# Fitting a helical minibinder to a Myxococcus STAS/SEC14 protein

A methionine lay in the middle of this binding site, touched by both helices of a 65-residue minibinder. It belonged to the target, a STAS/SEC14 domain-containing protein from Myxococcus. All structures and outcomes here were computed, and none was tested by experiment.

Target sequence, possibly a single domain: MVRMWTFGDSKVWLESPDIVRLVNVGPFDVKLIHDLAGVAAELRETHPTLYLINDSRRTSSITSEARRILSETPEVMPFAGTVIFGASFSLRTMANMMGRASMLLGRTRGAPFGMVDTEDQARAWVADLRAQTQAVSRAP

Starting binder: SANMSPEEREAWLAELRQLLDNIEEDKQYLRGQVAKIGSSQLRETWNRKFDATFGEWVAKLKAEM

In silico complex, binder last:
Amino acid sequence: MVRMWTFGDSKVWLESPDIVRLVNVGPFDVKLIHDLAGVAAELRETHPTLYLINDSRRTSSITSEARRILSETPEVMPFAGTVIFGASFSLRTMANMMGRASMLLGRTRGAPFGMVDTEDQARAWVADLRAQTQAVSRAP
Amino acid sequence: SANMSPEEREAWLAELRQLLDNIEEDKQYLRGQVAKIGSSQLRETWNRKFDATFGEWVAKLKAEM
Repeated sequence: MVRMWTFGDSKVWLESPDIVRLVNVGPFDVKLIHDLAGVAAELRETHPTLYLINDSRRTSSITSEARRILSETPEVMPFAGTVIFGASFSLRTMANMMGRASMLLGRTRGAPFGMVDTEDQARAWVADLRAQTQAVSRAP
Repeated sequence: SANMSPEEREAWLAELRQLLDNIEEDKQYLRGQVAKIGSSQLRETWNRKFDATFGEWVAKLKAEM
């Protein structure tokens, strides 16, 4: 049985072994950030590395408070990488602004973040990041 | 598109207006953060970079309108 969480109109589930899937309907807000952190904390007991794939086709905005939190404290999103797909022009513009603002303040973006057009591209993005992480090894 | 209905165009312009408001809000927030930096040279440098960056985005959005 696939475990599923419902937060408002948004749905979250684990796609074994290490992908948390989100369908974000409506705003990406502070409550959803905390809900995702809670899901990741629960799953981390048996899944030490988690990636987020966010289906953003029905995402309307990133709220002001969420933009502040993600810019100031990106580690509240406890994923080894995050990719969104299907984001609107305005959502992509807000996400790009947040990344630039963080860089200008001398803050790192935290874990890698990507924006792609399709679900298949999002899976490829995660696969590429996973391979890069596994390729990093201790020198003998 | 070039064949956007009046209703579709109105919704698109409303979306762009909201985005411009969000950009201005974030710009003011970041100016507040820069004001806390003790070095006046760093403050001036970062304010110039913020003005350039946000000016670029505002110009792009207004071209869509």

In the starting model, binder Ile23, Asp26, Phe54 and Trp57 surrounded that methionine, Met97. The binder's first helix also faced the target's charged Arg67, Arg68 and Glu72, while its second ran along the target from Phe89 to Leu104.

A script chose the substitutions, all in the binder. Each mutant was compared with the template, meaning the best design so far.

## Tyrosine 29 to aspartate, lysine 49 to valine

This mutant ranked far lower than the starting template and could not be placed reliably. Binder Tyr29 had rested against target Arg68 and hydrogen-bonded to Glu72, whereas Lys49 had no lasting partner. Replacing the ring with a negative charge near a glutamate may have been the problem.

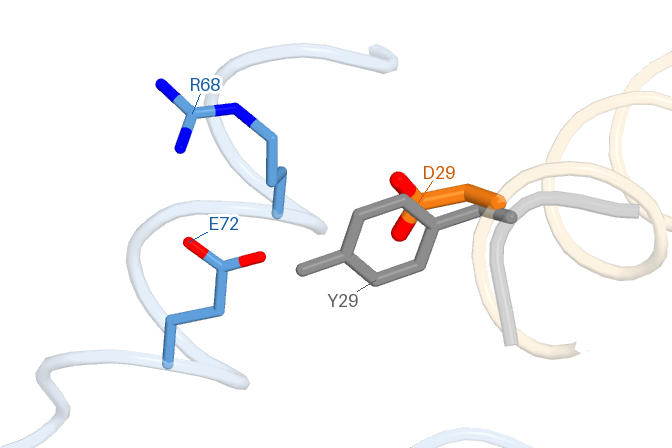
Tyrosine 29 to aspartate near target Arg68 and Glu72, with the old side chain gray, the new one orange and target residues blue. These views use one predicted model apiece and draw its polar contacts as dashes; the text counts only contacts that most of the models share.

## Tyrosine 29 to phenylalanine, glutamate 56 to glutamine

The pair came out behind in the prediction, with its placement uncertain. Phenylalanine keeps the ring but lacks the hydroxyl, suggesting that the hydrogen bond to target Glu72 mattered. Binder Glu56 had made no consistent contact, though its substitution could have contributed.

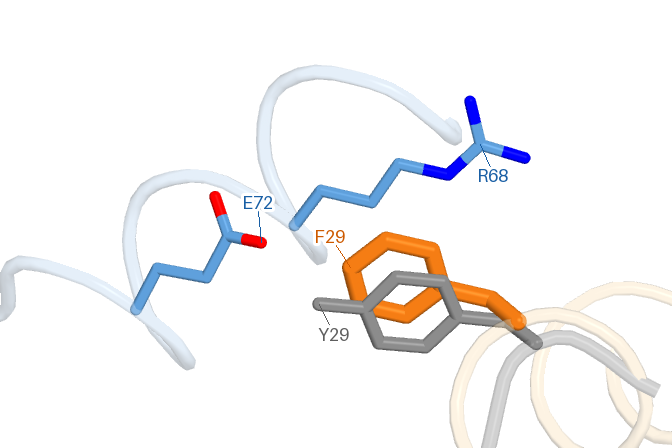
Tyrosine 29 to phenylalanine beside target Arg68 and Glu72.

## Asparagine 22 to tryptophan, isoleucine 23 to valine

The result was a predicted loss. Binder Asn22 had touched target Arg67, and Ile23 had covered target Met97. Tryptophan may have crowded the site, or valine fallen short, but there was no dependable structure to check.

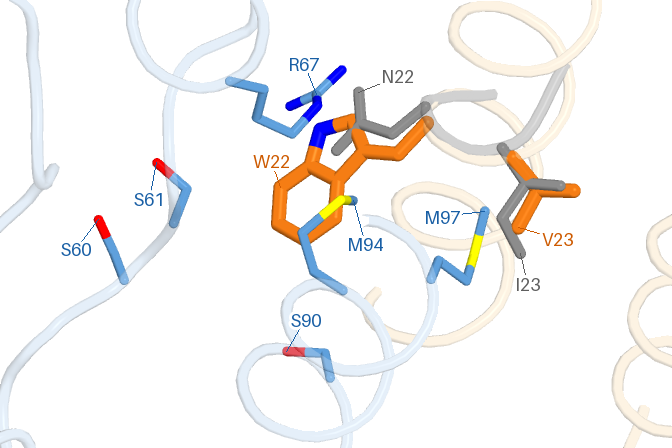
Asparagine 22 to tryptophan and isoleucine 23 to valine, near target Arg67, Met94 and Met97.

## Aspartate 26 to alanine, glutamate 64 to threonine

By the model, this mutant was far less likely to bind, and its position was unresolved. Alanine cannot form the salt bridges that binder Asp26 had made with target Arg67 and Arg68. That seemed the likelier cause, since binder Glu64 had no regular contact.

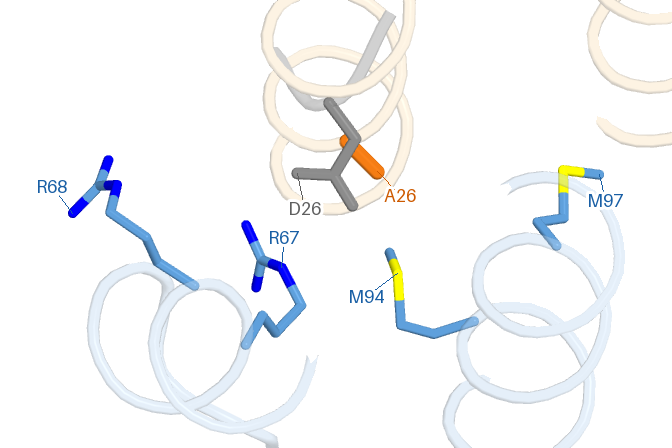
Aspartate 26 to alanine among target Arg67, Arg68, Met94 and Met97.

## Tryptophan 57 to tyrosine, leucine 61 to valine

This mutant ranked far higher and became the template. Binder Tyr57 kept the contacts with target Thr93, Asn96 and Met97 and added Arg100, while Val61 still met target Phe89.

Elsewhere, binder Asn22, Trp46 and Thr53 picked up target Met94, Leu105 and Leu104 respectively, although Leu30 slipped off target Ala101. The smaller side chains may have let the helices settle better, but neither substitution was tested alone.

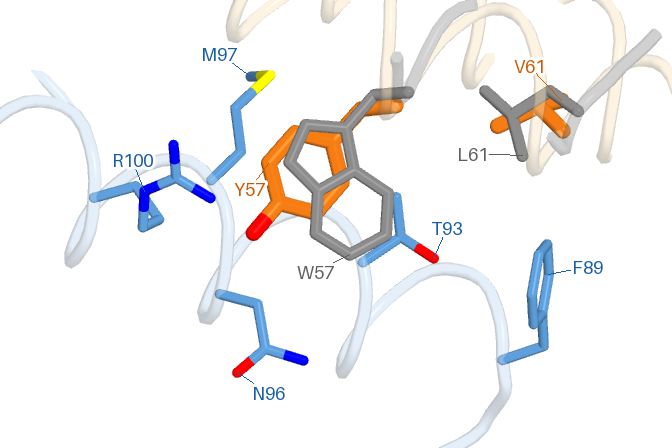
Tryptophan 57 to tyrosine and leucine 61 to valine, along target Phe89, Thr93, Asn96, Met97 and Arg100.

## Asparagine 22 to aspartate, glutamate 25 to aspartate

The ranking hardly moved, so the template stayed. Binder Asp22 still touched target Arg67 and Met94. The shorter Asp25 traded salt bridges to target Arg67 and Arg68, and a hydrogen bond to Ser64, for a backbone hydrogen bond with Arg68. The new charge at position 22 may have compensated.

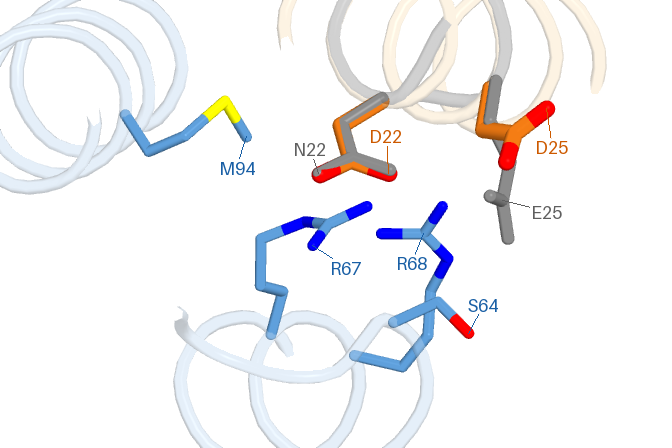
Glutamate 25 to aspartate and asparagine 22 to aspartate, facing target Ser64, Arg67, Arg68 and Met94.

## Glutamate 15 to isoleucine, leucine 16 to isoleucine

These substitutions ranked lower. Binder Glu15 had hydrogen-bonded to target Ser90, which the nonpolar Ile15 only grazed. Position 16 stayed against target Phe89, making the lost polar contact the more plausible explanation.

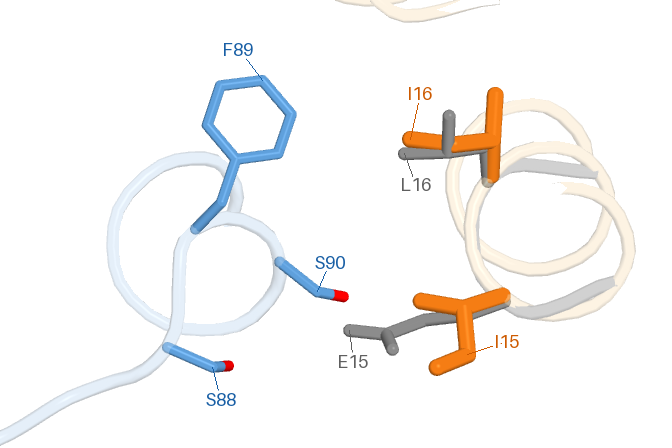
Glutamate 15 to isoleucine and leucine 16 to isoleucine, beside target Ser88, Phe89 and Ser90.

## Leucine 30 to asparagine, threonine 53 to leucine

A predicted gain carried both substitutions into the template. Binder position 30 remained marginal, while Leu53 kept target Arg100 and exchanged Leu104 for Ala101, a small nonpolar residue that leucine may cover well. Binder Tyr29 gained a hydrogen bond to target Arg107, and Gln33 replaced Trp46 against target Leu105.

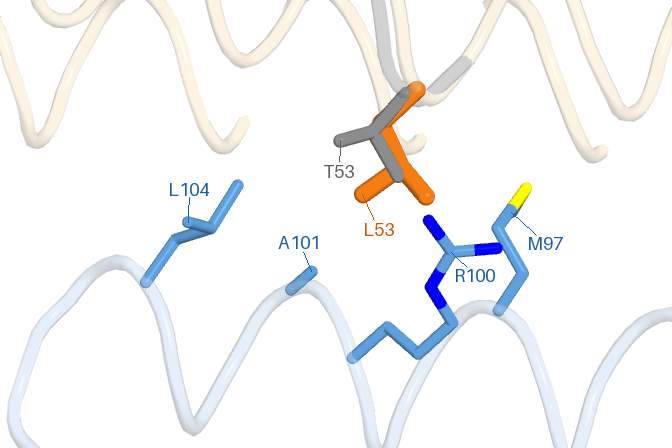
Threonine 53 to leucine near target Met97, Arg100, Ala101 and Leu104.

## Leucine 53 to phenylalanine, tyrosine 57 to phenylalanine

The prediction put this mutant far behind. Binder Phe53 added target Met97 and Leu104, and Phe57 kept tyrosine's partners. However, binder Trp46 swapped its hydrogen bond to the target's Leu104 backbone for simple packing, and Lys49 lost that leucine. The bulkier Phe53 may have displaced its neighbours.

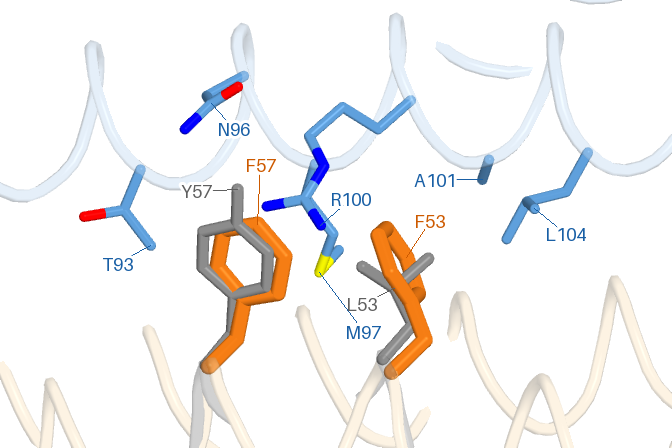
Tyrosine 57 to phenylalanine and leucine 53 to phenylalanine, near target Met97, Arg100 and Leu104.

## Phenylalanine 50 to leucine, tyrosine 57 to threonine

This pair ranked about level and was not kept. Binder Leu50 lost target Leu104, and Thr57 retained only target Met97. Meanwhile, binder Asn30 took over from Gln33 at target Leu105 and Arg107, so some rearrangement may have cushioned the change.

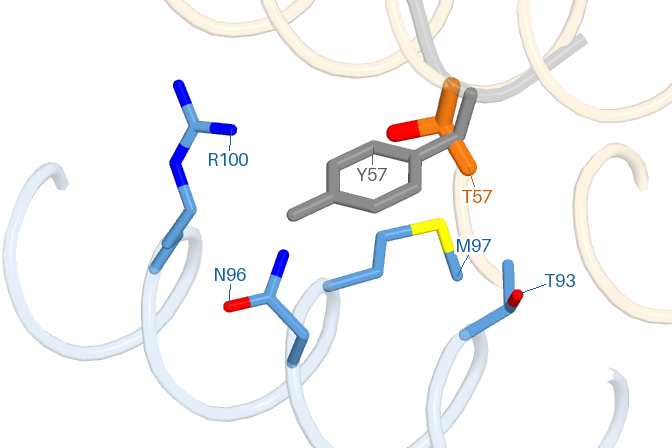
Tyrosine 57 to threonine beside target Thr93, Asn96, Met97 and Arg100.

## Asparagine 22 to leucine, valine 61 to tyrosine

A large predicted loss followed. Binder Tyr61 gained a hydrogen bond to target Thr93, but Leu22 lost target Arg67. Binder Tyr57 also stopped packing against target Asn96 and Arg100, hydrogen-bonding to the latter instead. Either bulk at 61 or lost polarity at 22 could have been responsible.

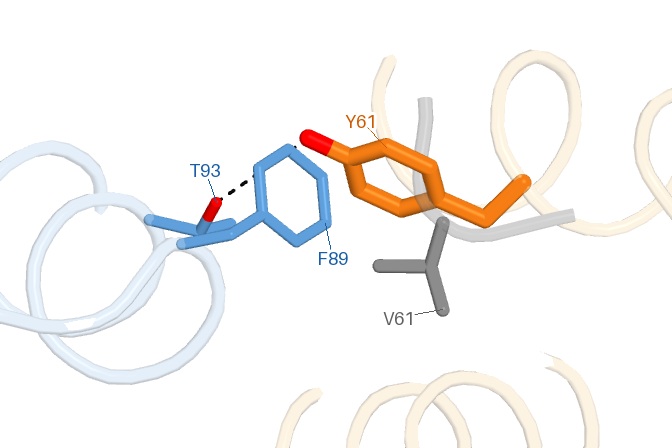
Valine 61 to tyrosine next to target Phe89 and Thr93.

## Leucine 53 to arginine, tyrosine 57 to arginine

The model rated this mutant much less likely to bind and docked it differently. Binder Arg53 had no stable partner, and Arg57 landed near the like charge of target Arg107. Positive charges probably suited the original, largely nonpolar surface beside target Arg100 poorly.

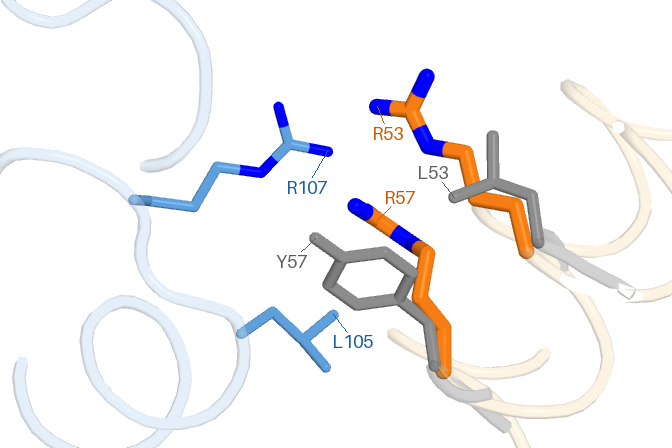
Tyrosine 57 to arginine and leucine 53 to arginine, with target Leu105 and Arg107 and the old binder overlaid on the new pose.

## Aspartate 26 to tyrosine, glutamate 64 to tyrosine

The outcome was a near tie, leaving the template unchanged. Binder Tyr26 gave up the salt bridges but kept target Arg67 and Met97, reached Met98 and hydrogen-bonded to Ser71. Those additions may have offset the missing charge. Binder position 64 touched target Phe89 either way.

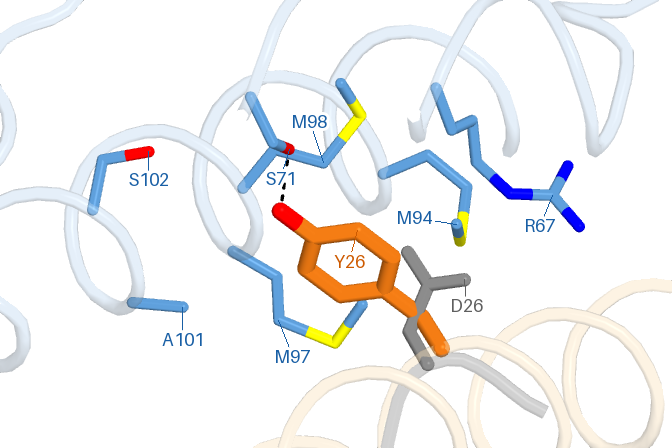
Aspartate 26 to tyrosine among target Arg67, Ser71, Met97 and Met98.

## Asparagine 22 to aspartate, tyrosine 57 to threonine

Neither a predicted gain nor a loss emerged, and the template stood. Binder Asp22 preserved the contacts with target Arg67 and Met94, while Thr57 again held only target Met97. The tyrosine's wider reach appeared dispensable.

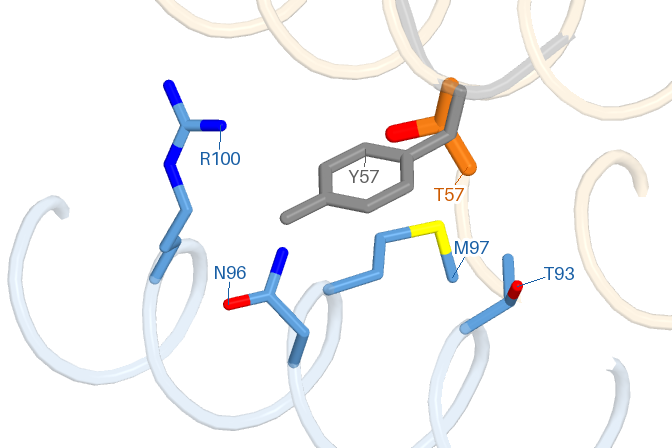
Tyrosine 57 to threonine opposite target Thr93, Asn96, Met97 and Arg100.

## Isoleucine 23 to glutamate, aspartate 26 to asparagine

This mutant came out far behind, with no trustworthy predicted arrangement. Glutamate put a charge where binder Ile23 had met the nonpolar target Met97, and asparagine removed the charge paired with target Arg67 and Arg68. Either could have been costly.

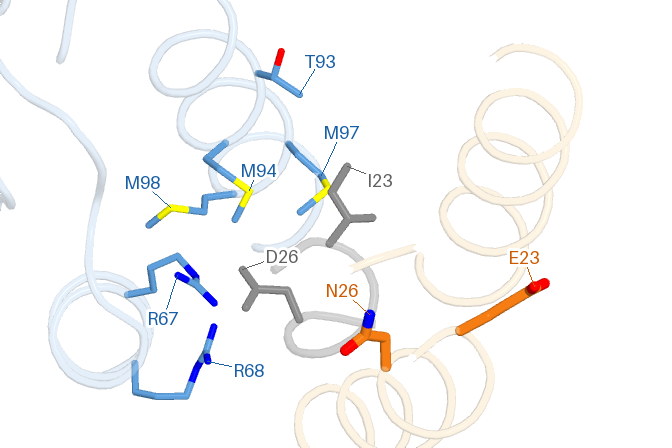
Aspartate 26 to asparagine and isoleucine 23 to glutamate, overlaid on the earlier pose near target Arg67, Arg68 and Met97.

## Asparagine 22 to alanine, tyrosine 57 to proline

The pair ranked far lower. Binder Pro57 touched only target Met97, but so had the tolerated threonine. Proline may instead have distorted the second helix, consistent with binder Leu53 leaving target Ala101. Binder Ala22 also lost target Arg67, another possible cause.

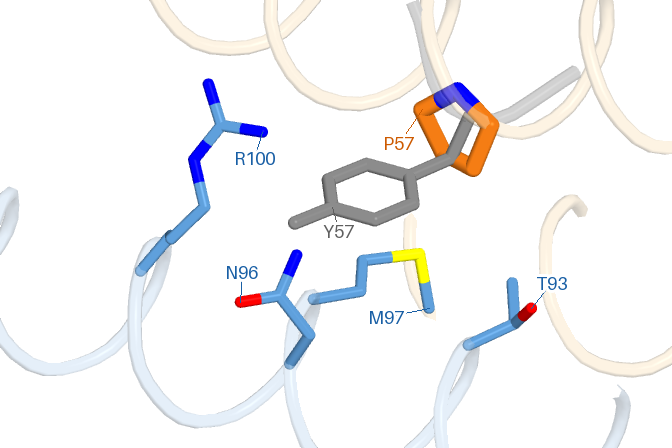
Tyrosine 57 to proline near target Thr93, Asn96, Met97 and Arg100.

## Leucine 16 to methionine, tyrosine 57 to leucine

By the model, this mutant was about as likely to bind as the template, which was retained. Binder Met16 stayed on target Phe89 and Leu57 on target Met97, apparently preserving enough nonpolar contact even as binder Leu19 lost target Met94.

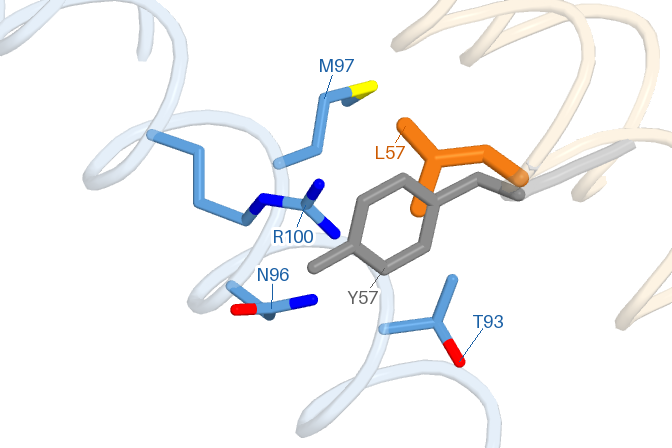
Tyrosine 57 to leucine beside target Thr93, Asn96, Met97 and Arg100.

## Tyrosine 29 to threonine, lysine 49 to leucine

These substitutions brought a predicted loss. Binder Thr29, probably too short, lost the hydrogen bonds to target Glu72 and Arg107, while Leu49 scarcely reached target Leu104. Binder Asp26 also lost its salt bridge to target Arg68, and Trp46 its bond to the target's Leu104 backbone.

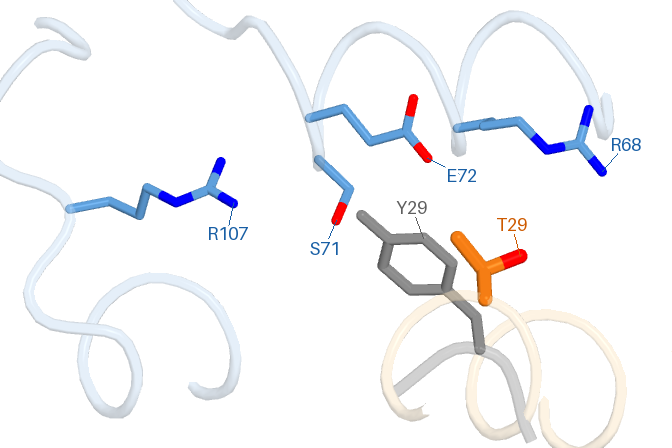
Tyrosine 29 to threonine among target Arg68, Ser71, Glu72 and Arg107.

## The design with Asn30, Leu53, Tyr57 and Val61

The best design combined tryptophan 57 to tyrosine, leucine 61 to valine, leucine 30 to asparagine and threonine 53 to leucine. It ranked far higher than the start, with a confidently predicted interface.

Final binder: SANMSPEEREAWLAELRQLLDNIEEDKQYNRGQVAKIGSSQLRETWNRKFDALFGEYVAKVKAEM

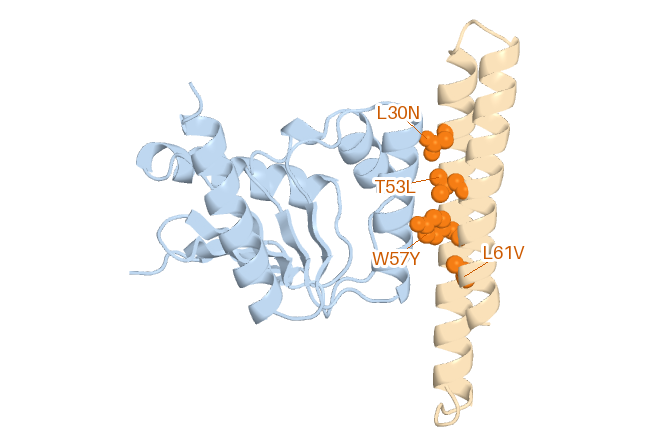
The final complex, with the target pale blue, the binder pale orange and side chains that differ from the start as orange spheres.

## What this target wants from a binder

Because substitutions came in pairs, preferences at single positions are inferences. On the binder's first helix, the predictions favored Glu15 at target Ser90, nonpolar Ile23 on target Met97, and a small polar residue, asparagine or aspartate, at 22. They favored Tyr29 for its reach to target Glu72 and Arg107, and Asp26 against target Arg67 and Arg68, although tyrosine at 26 held level through other contacts.

On the second helix, they favored moderate size along the target's stretch from Phe89 to Leu105: leucine at binder position 53, tyrosine at 57 and valine at 61. Threonine and leucine were also tolerated at 57.

The predictions argued against charge at 23, alanine or asparagine at 26, arginines at 53 and 57, aromatic rings at 53 or 61, and proline within the helix. Added contacts alone did not ensure a higher rank, since some came with the loss of neighbouring ones.